The starting design is a 120-residue nanobody modelled against the Xre/MbcA/ParS-like toxin-binding domain of a Terriglobia antitoxin protein. It sits on a largely helical face, held mostly by CDR2 and CDR3.

Target: MATTPSNREFETIPPGRFITLSVRAGEVFANHQKALGWLQTPNPSLSGRTPLEATATEEGFQEADEVLTRIEFGVLG

Starting nanobody: QVQLQESGGGLVQAGGSLRLSCAASGSITSLDVLGWYRQAPGKQRELVAHSFIYGITKYADSVKGRFTISRDNAKNTVYLQMNSLKPEDTAVYYCNAQKYSSPYNETEYWGQGTQVTVSS

Modelled complex:
């Protein structure tokens, strides 16, 4: 249905990147509320996108994952 | 290997409510995406609701405000509360679960389906 591309929109928003980043955030922050907050907050390192929005593309996912790596190893980010 | 079994379907009058249940054979906390899909006769299967990690949920526009997905981890059960039912909600409803070992590698599980019929 051309007027309901919702299944295609859900299929083109790849849950794997979304899920992988979300799980890693939970591990890095060791606090689910802090992880969710980070995932939903616009981030200057992501050109103002939230980390969840960044997962819409492979490049954005890699950028968001790199931000988590910097946080995990104590680099000011 | 996860097995999913739906229940709670049936015949209900328009404006009524039903709660669907999906019992899992393993812990649902180990699954990354839990959801409900539906398929009406002659139509393609469509997403109804997803439940993700950290309480993130998504709903099809046609059910927003009327349907609520929820979980009971102690009972390994996923629910779909369906309120203000309309005849166009008539369909077989399927429970779905997904597990990701990487962003690109998923295992998907489906239930057998439960019939919901909404009469006017």

Every structure and binding outcome here comes from computation, and none from experiment. Numbering runs sequentially along each chain rather than by an antibody scheme.

In CDR1, D32 and V33 rest on target I19. In CDR2, F52 and I56 meet target F18, I53 meets V23, and Y54 lies among target S22, H32, L36 and L39. CDR3 stretches from Y100, over target P15 and G16, to Y104 at target E58. This design is the first running best.

The first step combines D32->W, at target I19, with Y100->G, which strips the ring from target P15 and G16. According to the model, binding decreases, and the nanobody has no reliable placement. Lost ring packing or crowding by the tryptophan could each be responsible.

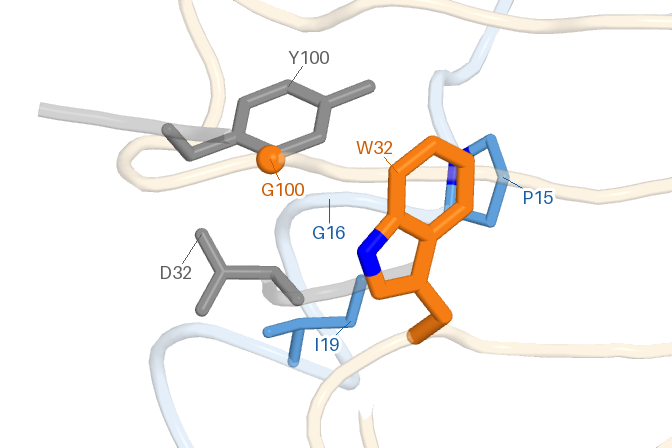
D32->W and Y100->G beside target P15, G16 and I19, with old side chains gray, new ones orange and target residues blue. Only one of the repeated predictions is pictured each time, with dashes for its possible hydrogen bonds; the text counts only contacts that most of the models share.

Next, F52->S replaces the ring lying against target F18. The change is very harmful to predicted binding and leaves the pose uncertain. A small hydroxyl side chain probably cannot replace that nonpolar contact between two rings.

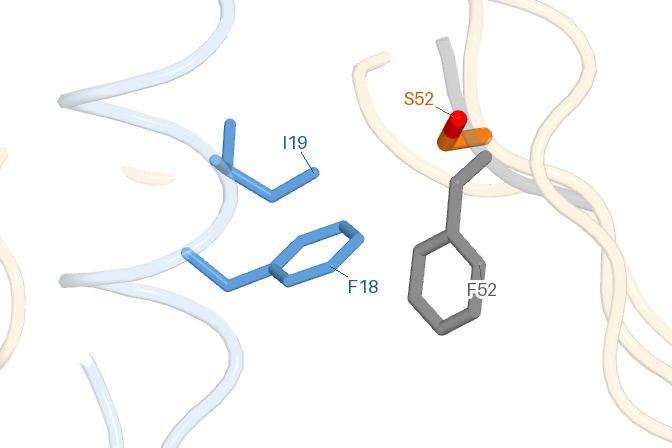
F52->S, overlaid on the earlier pose, with target F18 and I19.

Y100->V then comes with P103->E, where the proline sits against target R17, T20 and F61. Modelled engagement wanes, with no dependable pose. Glutamate might seem a partner for R17, but the pair gives up both a broad ring and a rigid proline, and either loss could matter.

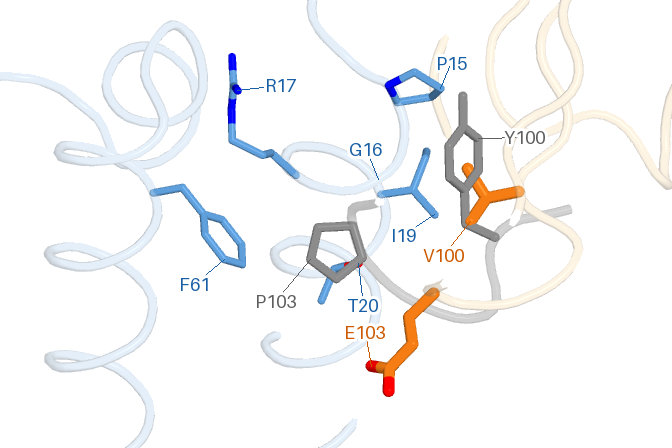
Y100->V and P103->E near target P15, G16, R17, T20 and F61.

Y100->S and P103->G shrink the same two residues, which cover the target's P15 to T20 stretch and F61. The prediction is worse than for the running best, and the model cannot settle on a placement. Less packing surface and a looser CDR3 are plausible causes.

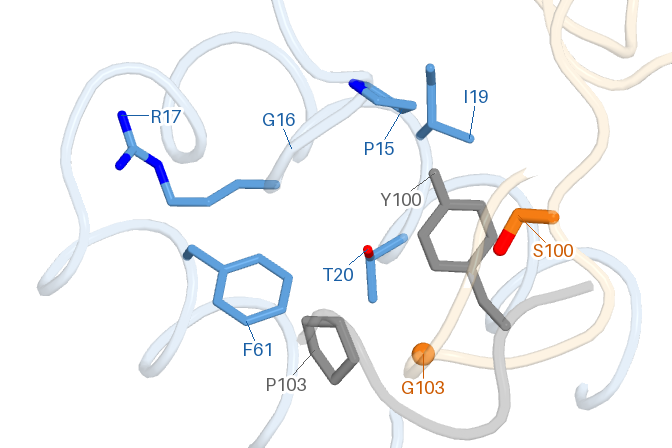
Y100->S and P103->G with target P15, G16, R17, T20 and F61.

The following step pairs Y59->F, at a residue with no steady target contact, with Y104->L, whose tyrosine touches and hydrogen bonds to target E58. Affinity is predicted to fall, and the pose becomes doubtful. Leucine cannot make that side-chain bond, though the change at 59 may contribute.

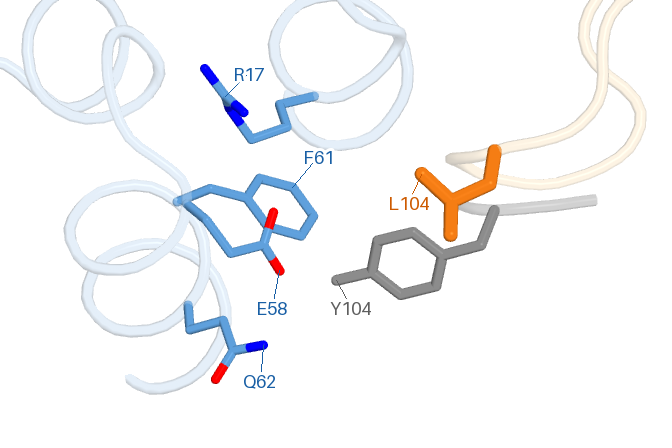
Y104->L near target R17, E58, F61 and Q62.

S101->T adds a methyl group to a CDR3 residue that has no consistent hold on the target. The model leaves binding about the same, so serine stays. The pose shifts, but threonine finds no lasting contact either, which probably explains the indifference.

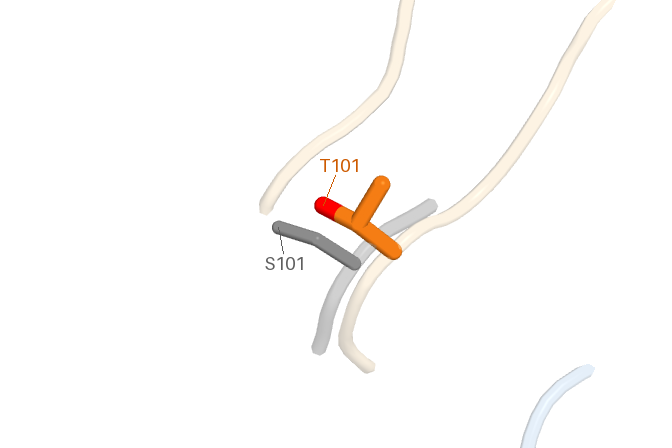
S101->T, with no target residue close enough to draw.

Y59->H alters the noncontacting tyrosine, while Y104->F keeps the ring at target E58 but removes its hydroxyl. The pair harms predicted binding and gives no trustworthy pose. This again suggests the hydrogen bond matters, but both variants at 104 also change 59, so the case is open.

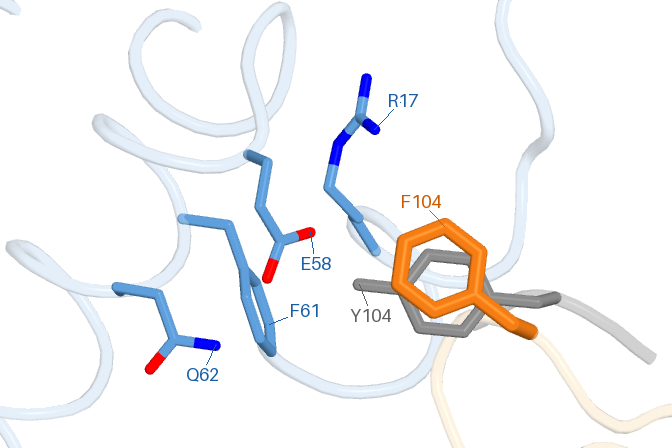
Y104->F near target R17, E58, F61 and Q62.

Y54->D is now combined with Y100->W, which enlarges the ring over target P15 and G16. Y54 hydrogen bonds to the backbone of target S22 and G26, besides lying against S22, H32, L36 and L39. Computed engagement drops sharply, with no clear pose. A short carboxylate seems ill suited to that leucine-lined site, although this step cannot separate the two changes.

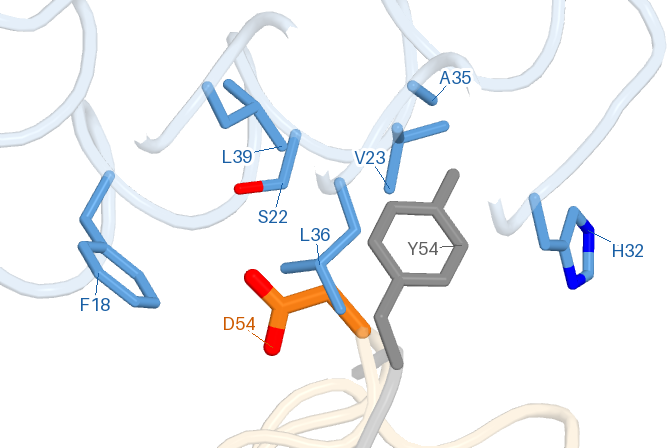
Y54->D, overlaid on the earlier pose, with target S22, H32, L36 and L39.

Y54->R changes that same well-packed tyrosine on its own. The predicted result is far worse than the running best, again without a reliable placement. With both charges faring badly, the site likely favors a neutral ring that can cover the leucines and offer a hydroxyl to the backbone.

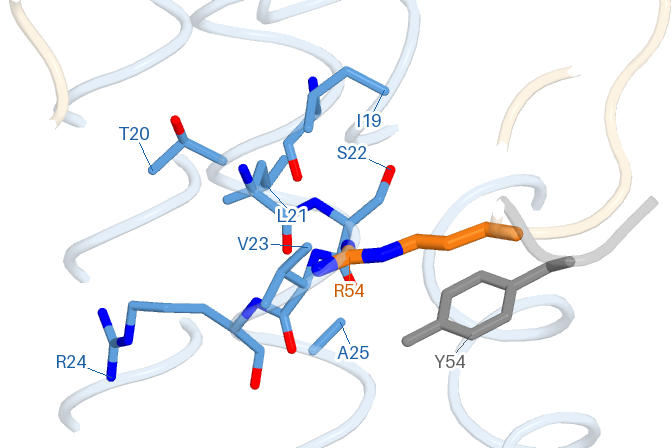
Y54->R, overlaid on the earlier pose, along target I19 to A25.

P103->G, now alone, removes the proline from target R17, T20 and F61. It is predicted to reduce affinity, and the pose is unresolved. Proline probably supplies both packing and loop stiffness, and its loss may account for part of the earlier paired results.

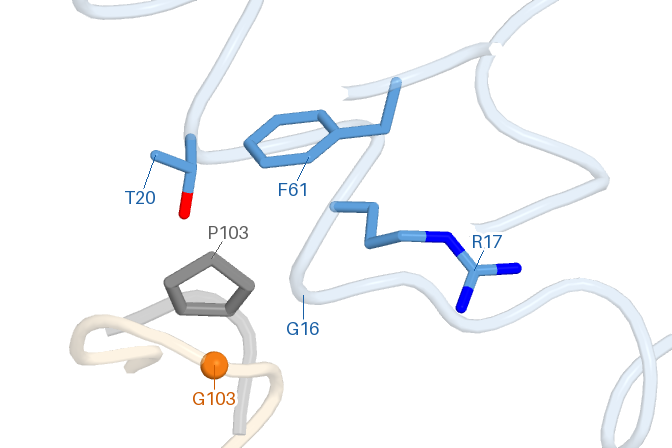
P103->G, overlaid on the earlier pose, with target R17, T20 and F61.

K58->M removes the charge from a CDR2 residue that leans on target F10. In the model, binding is essentially unaffected, and lysine is retained. The pose moves and methionine makes no steady contact, so the F10 interaction appears dispensable.

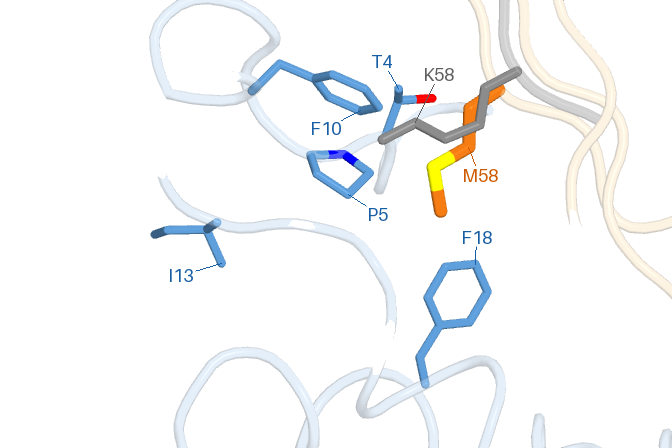
K58->M near target F10, I13 and F18.

The next step joins L31->R, at a CDR1 residue without a steady contact, to Y100->W over target P15 and G16. The pair benefits predicted binding and becomes the running best. R31 lies against target V23 and forms a salt bridge with E27, while W100 keeps P15 and G16 and also reaches I19. As the pose shifts, F52 gains target P15, I56 gains L52, I53 trades V23 for I19, and D32 leaves I19. Charge pairing and a wider ring could both help, and neither is isolated. The earlier loss with W100 now looks more attributable to Y54->D.

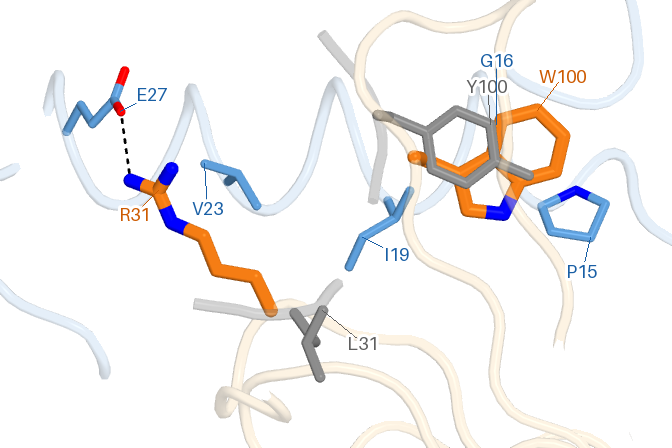
L31->R and Y100->W with target P15, G16, I19, V23 and E27.

On this background, I56->V shortens a side chain touching target F18, L36 and L52. Modelled engagement stays about level, and the change is not kept. The pose shifts, V56 holds only F18, and W100 loses target I19. Those extra contacts apparently count for little here.

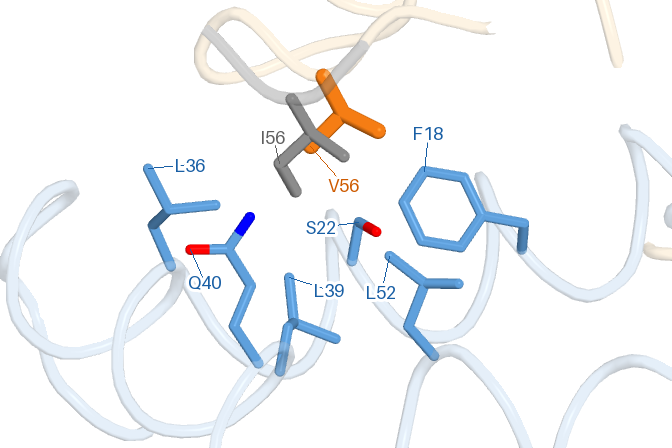
I56->V near target F18, L36 and L52.

T57->N and K58->S change two CDR2 residues, neither steadily touching the target in the current pose. The prediction improves, making this the running best. With another shift, S58 and F52 both settle against target I13, and N57 just grazes it. A shorter residue at 58 may let CDR2 approach this target loop, though the asparagine could share the credit.

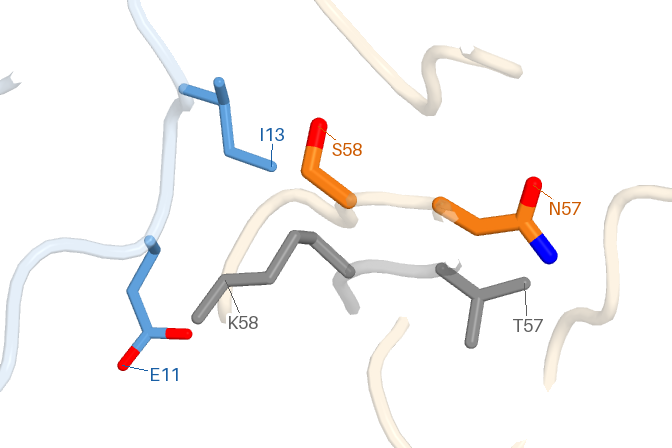
T57->N and K58->S near target E11 and I13.

I56->V is then tried with N57 and S58 in place, where the isoleucine touches target F18 and L36. It is predicted to enhance affinity and is carried forward. Valine keeps only F18, so the contacts do not explain the gain. Since the same change was neutral before, its effect seems to depend on its neighbors and the pose.

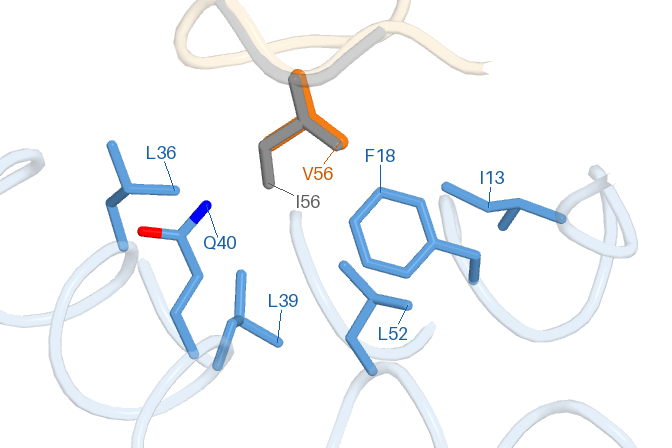
I56->V with target I13, F18 and L36.

F52->I and V56->R alter two residues resting on target F18, with F52 also covering I13 and P15. According to the model, binding decreases greatly and no convincing pose remains, so both are dropped. Losing the ring echoes F52->S, but a bulky charge beside F18 could be damaging too.

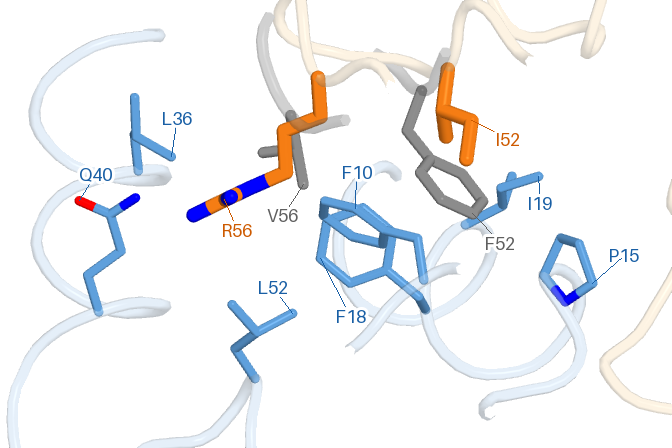
F52->I and V56->R, shown with target P15, F18 and L36.

The overall best carries L31->R, I56->V, T57->N, K58->S and Y100->W. Its predicted binding is far better than that of the start, and its interface is modelled with confidence.

Final nanobody: QVQLQESGGGLVQAGGSLRLSCAASGSITSRDVLGWYRQAPGKQRELVAHSFIYGVNSYADSVKGRFTISRDNAKNTVYLQMNSLKPEDTAVYYCNAQKWSSPYNETEYWGQGTQVTVSS

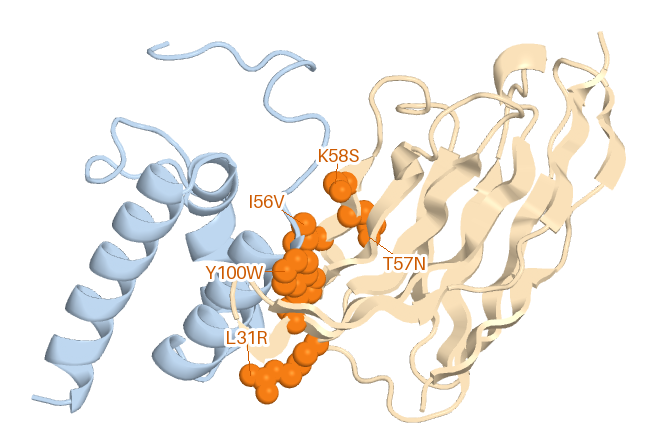
The final complex, with the target pale blue, the nanobody pale orange and side chains that differ from the start as orange spheres.

For this target, the predictions favor aromatic cover over the nonpolar patch from its I13 to I19. In the binder that means phenylalanine at 52 and a large ring at 100, with H50, V33 and I53 packing alongside. They also favor tyrosine at 54, against target L36 and L39 and bonded to the S22 backbone, and proline at 103, against target R17, T20 and F61. Tyrosine at 104, bonding to target E58, looks worth keeping, on less direct evidence.

Around that core, the models support arginine at 31 facing target E27, and valine at 56 alongside N57 and a small S58, although R31, W100, N57 and S58 were only tested in pairs. Binder D61 remains close to the like-charged target E11, an untested possible repulsion. The clearest things to avoid are a charge at 54, a small polar residue at 52 and glycine at 103.